A nanobody against an HTH cro/C1-type domain-containing protein

Target sequence: MPDAEKELETVTSEIEAGIKAALVKHNISQAELSYLINENRPQITQAIKGYPGKRFVLIRKKIYQELNMN

Starting nanobody sequence: QVQLVESGGGLVQPGGSLRLSCAASGSTDNIYLMGWYRQAPGKQRELVAHISRAGTANYADSVKGRFTISRDNAKNTVYLQMNSLKPEDTAVYYCNEARLSPSDDSGIIGIIVDSWGQGTQVTVSS

Modelled complex:
């Protein structure tokens, strides 16, 4: 399973890097993002880190839409 | 550098409906909130509703359940569906675009309006 774990780490690292870069581009803090997408900060942190599940997919969709990442 | 053009105002009887539109042009990548304020004669301008790119909406208590804000990000356009109109809704309605004030330490988020439209009159009378 080493290859599957490496692929997962690569994808989750790319998600996090992409969102963090967009936050810098827009000059938006996570507190401001929490207001703009109506999600609490712990769940935003988990979504940025690429956590699996329908809830975090939906949170990331709101992030992508808010930060013009679509 | 953002231009805002409102439309859809008019005269309507109590209980009637109107839909306001506001299209933004110019430097739209930095528009985080779009919304509506209103000003009745002799009163201060007050928030009616605003909405983020993600679709998060906030409303004044006086319009909850009657007004619906929506946003088409591809057109940079915000809409206000106003139902069950009352004479008290009579005002000039101003479209705006806004950003949040930077404040991570206190948890308090301020709203800074960067641009206003010219306004559209809504009159509700029998």
């Amino acid at each position: 399973m080493p290859d599957a774990e490496k692929e997962l780490e690569t994808v989750t690292s790319e998600i996090e890097a992409g969102i963090k870069a967009a936050l810098v581009k827009h000059n938006i803090s996570q507190a401001e993002l929490s207001y703009l997408i109506n999600e609490n900060r712990p769940q935003i942190t988990q979504a940025i880190k690429g956590y699996p599940g329908k809830r975090f997919v939906l949170i990331r969709k709101k992030i992508y839409q808010e930060l013009n990442m679509n | 550098q953002v231009q805002l053009v409102e439309s859809g105002g008019g005269l309507v009887q109590p209980g009637g409906s109107l839909r306001l539109s506001c299209a933004a042009s110019g430097s739209t990548d930095n528009i985080y909130l779009m919304g509506w304020y209103r000003q009745a004669p002799g009163k201060q301008r007050e928030l009616v509703a605003h909405i983020s790119r993600a679709g998060t909406a906030n409303y004044a208590d006086s319009v909850k359940g009657r007004f619906t804000i929506s946003r088409d990000n591809a057109k940079n356009t915000v809409y206000l569906q106003m139902n069950s109109l009352k004479p008290e809704d009579t005002a000039v309605y101003y479209c705006n675009e806004a950003r949040l004030s930077p404040s991570d330490d206190s948890g308090i988020i301020g709203i800074i309006v960067d641009s206003w439209g010219q306004g559209t009159q809504v009159t509700v009378s029998s």

The site comprised the target's helical residues H26, A31, E32, Y35, L36, I37, K62 and Q65 to L67, with loop residues N27, I28, N38 and N68. Nanobody positions are numbered sequentially along the chain. All structures and effects described here were computed, and none was confirmed by experiment. Each variant was compared with the baseline, the best design up to that point.

The mutation N58W, in CDR2, was predicted to diminish binding greatly. The asparagine had only grazed target Y35, and the variant could not be placed reliably on the target. A bulky indole may have been too much for this edge of the site.

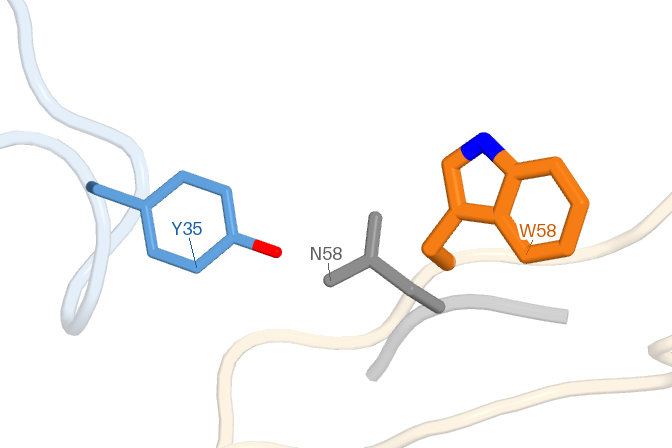
N58W beside target Y35, with the old side chain in gray, the new one in orange and target residues in blue. Only one of the repeated predictions is pictured each time, with dashes for its possible hydrogen bonds; only those that persist from model to model count as bonds in the text.

S52N, also in CDR2, made the nanobody far less likely to bind, by the model. The serine had rested against target L36 and hydrogen-bonded to its backbone. No dependable complex emerged with asparagine, which is also polar but perhaps too large to sit so near the target's main chain.

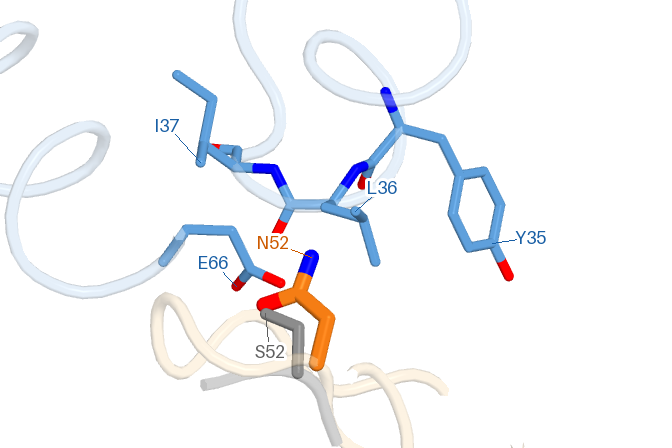
S52N laid onto the earlier design's pose, near target Y35, L36, I37 and E66.

Together, R53Y, L100F and S101G brought a steep fall in predicted binding. In CDR2, R53 had formed backbone hydrogen bonds with target Q65 and E66. In CDR3, L100 had lain against target E32, Y35 and L36, while S101 skimmed E32. The variant's placement was uncertain, and the cost could not be assigned to one mutation.

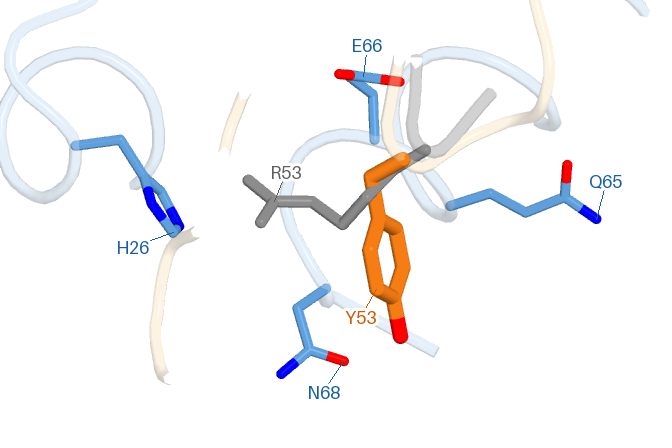
R53Y with target H26, Q65, E66 and N68.

A variant combining Y32F, N58D and S103T was much less likely to bind, by the model, and had no trustworthy orientation. Phenylalanine lacks the hydroxyl of CDR1's Y32, which had hydrogen-bonded to target H26. N58 and CDR3's S103 had been marginal neighbors of target Y35 and E32, respectively. Any of these mutations could have contributed.

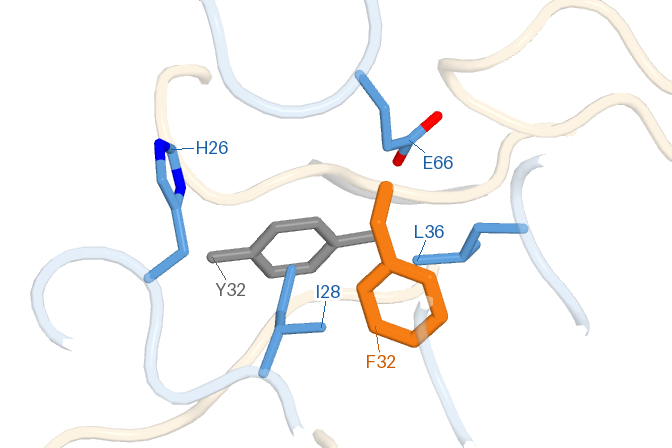
Y32F laid onto the earlier design's pose, among target H26, I28, L36 and E66.

Y32L was predicted to boost binding and became the baseline. Leucine gave up the tyrosine's contacts with target H26 but stayed against target I28. Elsewhere, nanobody T56 reached target I37, and nanobody I109 left target A31. The hydrogen bonds to H26 were evidently dispensable, and a smaller hydrophobic side chain may have settled more easily here.

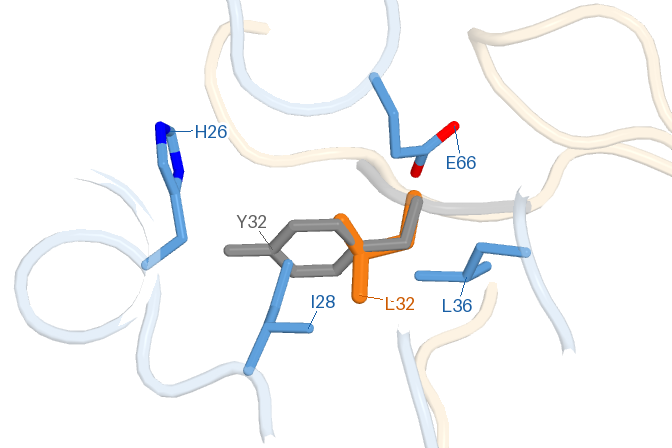
Y32L among target H26, I28, L36 and E66.

With D29L in CDR1, predicted binding diminished. Aspartate and leucine alike made only glancing contact with target N68, so the contacts did not explain the loss.

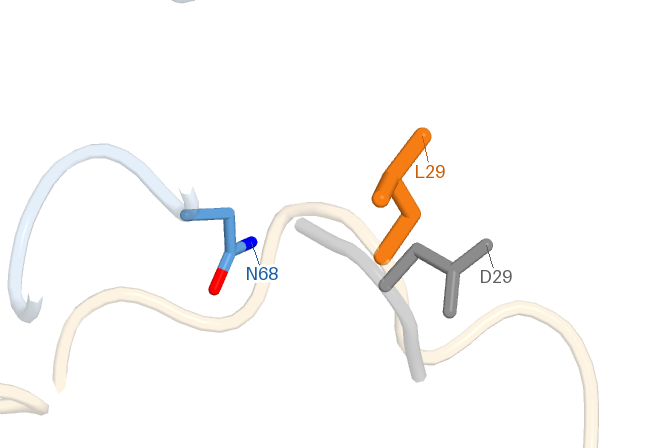
D29L near target N68.

The CDR3 mutation P102Y left the nanobody less likely to bind, by the model. Proline had just brushed target E32, whereas tyrosine lay against both A31 and E32. The added contact may not have compensated for losing proline's restraint on the loop.

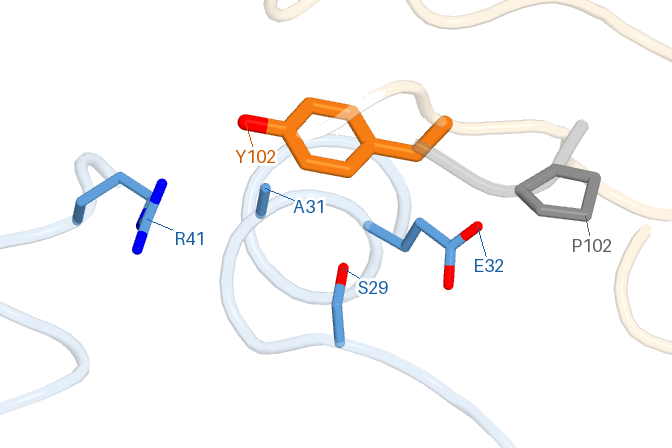
P102Y near target S29, A31, E32 and R41, with the old binder laid onto the new pose.

L100P made binding more likely, by the model, and joined Y32L in the baseline. Proline kept the leucine's contacts with target E32, Y35 and L36. Nanobody L33 and H50 now pressed against Y35, although nanobody A54 lost target I37. The compact ring may have stiffened CDR3 while letting its neighbors approach the tyrosine.

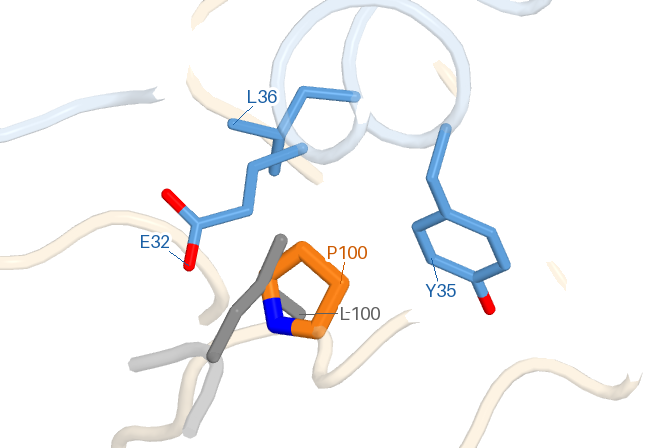
L100P with target E32, Y35 and L36.

S52Q was predicted to diminish binding sharply, and no reliable complex was found. In this baseline the serine hydrogen-bonded to target E66 as well as the L36 backbone. With both amides faring badly, the position appeared to need a short side chain.

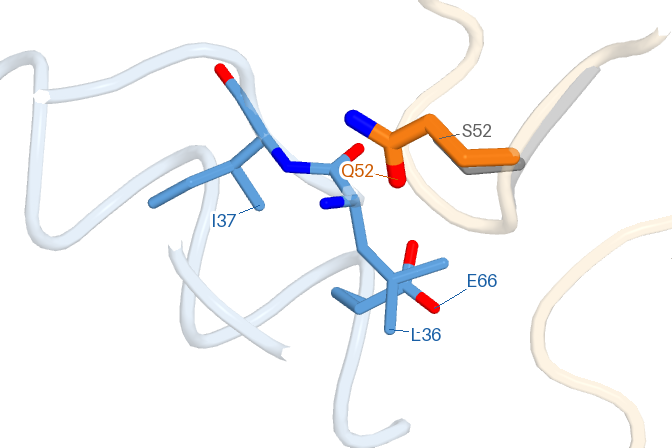
S52Q laid onto the earlier design's pose, near target L36, I37 and E66.

By the model, P102Q made binding far less likely. The variant could not be positioned with any certainty, although the proline had scarcely met target E32. As with tyrosine, the result suggested that proline mattered through loop shape.

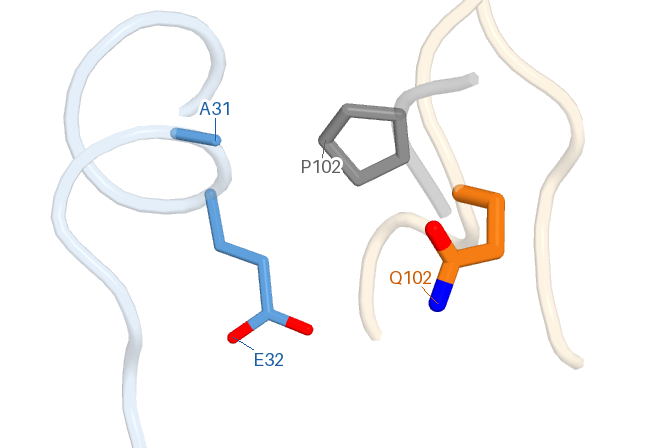
P102Q laid onto the earlier design's pose, near target A31 and E32.

Further along CDR3, I109P diminished predicted binding. Proline still touched target Y35, as isoleucine had, but nanobody L33 lost its contact with that ring. Constraining the backbone here may have disturbed the packing around Y35.

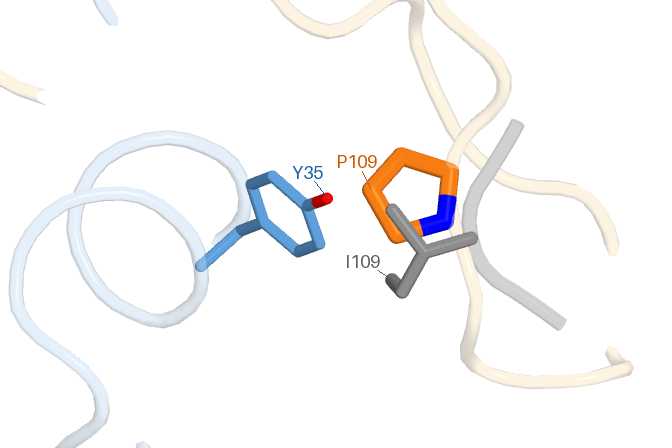
I109P beside target Y35.

N58E left the likelihood of binding about the same, by the model, and was not kept. Asparagine by now hydrogen-bonded to target Y35, while glutamate only grazed it. That bond seemed to count for little, and a flexible polar side chain was tolerated where tryptophan had not been.

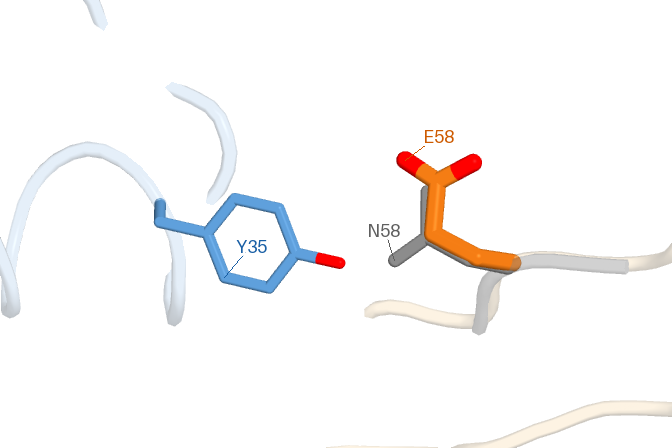
N58E beside target Y35.

The combination of L32N, R53F and P102V was predicted to diminish binding greatly. Asparagine at nanobody position 32 kept target L36 but lost target I28. F53 retained a backbone hydrogen bond to target E66 but none to Q65, and V102 gained contact with target A31 and a backbone hydrogen bond to target E32. Nanobody L33 and N58 also lost their interactions with target Y35. The individual effects could not be separated.

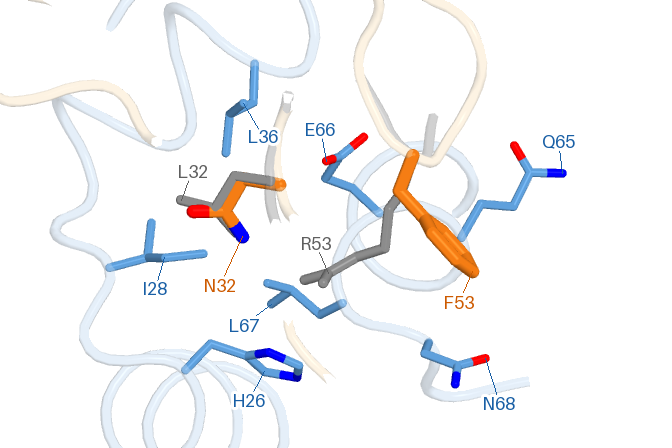
R53F and L32N with target H26, I28, L36, Q65, E66 and N68.

I109Y had no appreciable effect on predicted binding, and the baseline stood. Tyrosine preserved contact with target Y35, reached target A31 and hydrogen-bonded to its backbone, while nanobody A54 met target K62. There was apparently room for a ring, but the extra contacts brought no net gain.

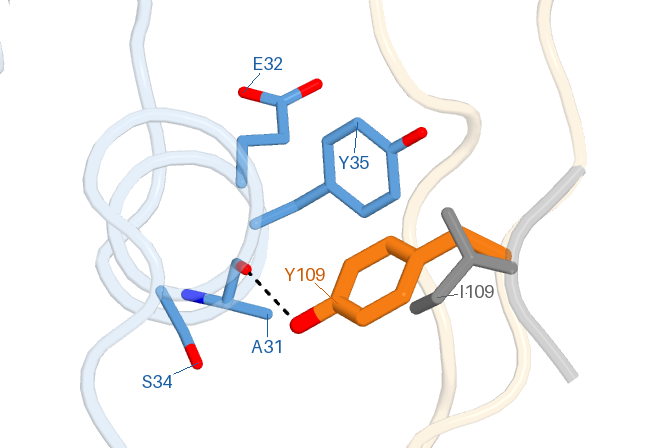
I109Y with target A31, E32, S34 and Y35.

A variant carrying T28I, L32H and D114L was more likely to bind, by the model, and all three mutations entered the baseline. Histidine kept the leucine's contacts with target I28 and L36 and added hydrogen bonds to target H26 and E66, plausibly because its ring combines a packing face with polar nitrogens. Nanobody R53 traded its bond to the target E66 backbone for bonds to the Q65 backbone and N68, while nanobody L33 and P100 lost target Y35. Nanobody positions 28 (CDR1) and 114 (CDR3) made no lasting target contact before or after, but indirect effects were possible, so histidine could not be credited alone.

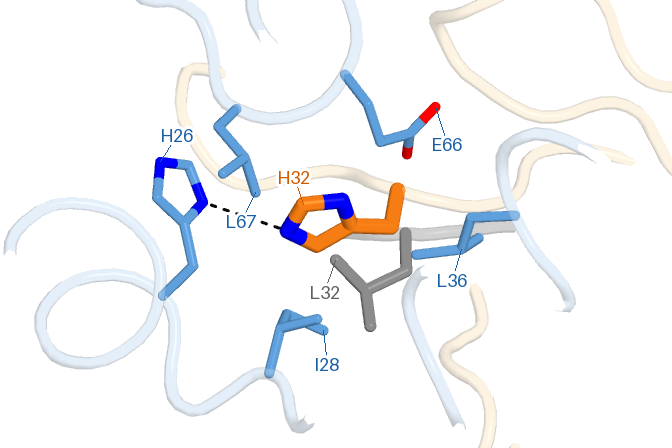
L32H among target H26, I28, L36, E66 and L67.

H32Y, I109F and L114I together were predicted to diminish binding. Tyrosine touched target H26, I28 and L36 and bonded to the H26 backbone, but lacked histidine's link to E66. F109 met target A31 and Y35 as isoleucine had, and position 114 stayed out of contact. Nanobody R53 reverted to its earlier hydrogen bonds, and L33 regained target Y35. The broken link to E66 was a possible cause, though it was not isolated.

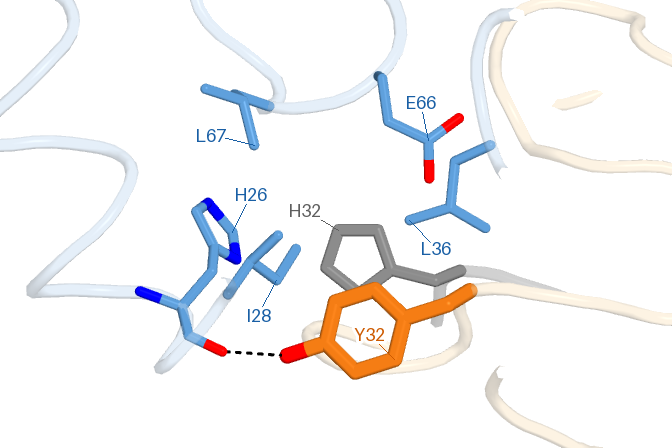
H32Y among target H26, I28, L36, E66 and L67.

The best design overall differed from the start by T28I, Y32H, L100P and D114L. By the model it was far more likely to bind, and its interface was predicted with confidence.

Final nanobody sequence: QVQLVESGGGLVQPGGSLRLSCAASGSIDNIHLMGWYRQAPGKQRELVAHISRAGTANYADSVKGRFTISRDNAKNTVYLQMNSLKPEDTAVYYCNEARPSPSDDSGIIGIIVLSWGQGTQVTVSS

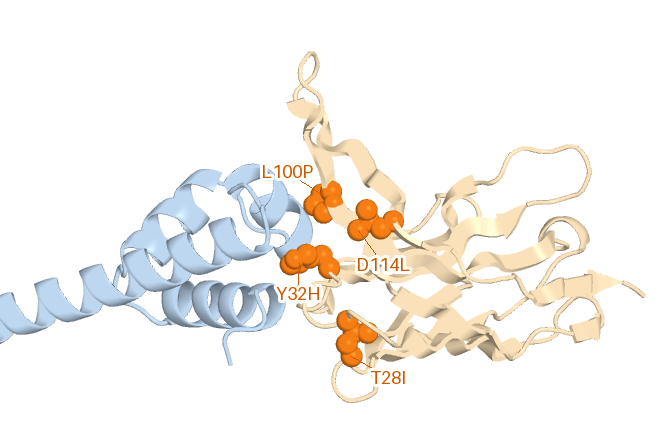
The final complex, with the target in pale blue, the nanobody in pale orange and side chains that differ from the start as orange spheres.

The predictions favored compact side chains around target L36. At nanobody position 32, leucine outdid tyrosine, and the best design used histidine to span target H26 and E66 while touching I28 and L36. Position 52 called for a small polar residue, with serine bonding to the L36 backbone and E66. Beside it, the backbones of nanobody R53 and A54 bonded to the target's Q65 and E66 stretch, and T56 to the L36 backbone. Target Y35 was enclosed by nanobody H50, N58, I109 and I111, with isoleucine or tyrosine serving equally at 109. Proline was favored at 100 and 102, against target E32, which also formed a salt bridge with nanobody R99 in the final complex.

The predictions argued against amides at 52, tryptophan at 58, leucine at 29, proline at 109 and replacing P102. Aromatic residues at 53 fared poorly too, though only alongside other mutations. Overall, this surface appeared to reward close fit and suitable loop shape more than added contact from larger side chains.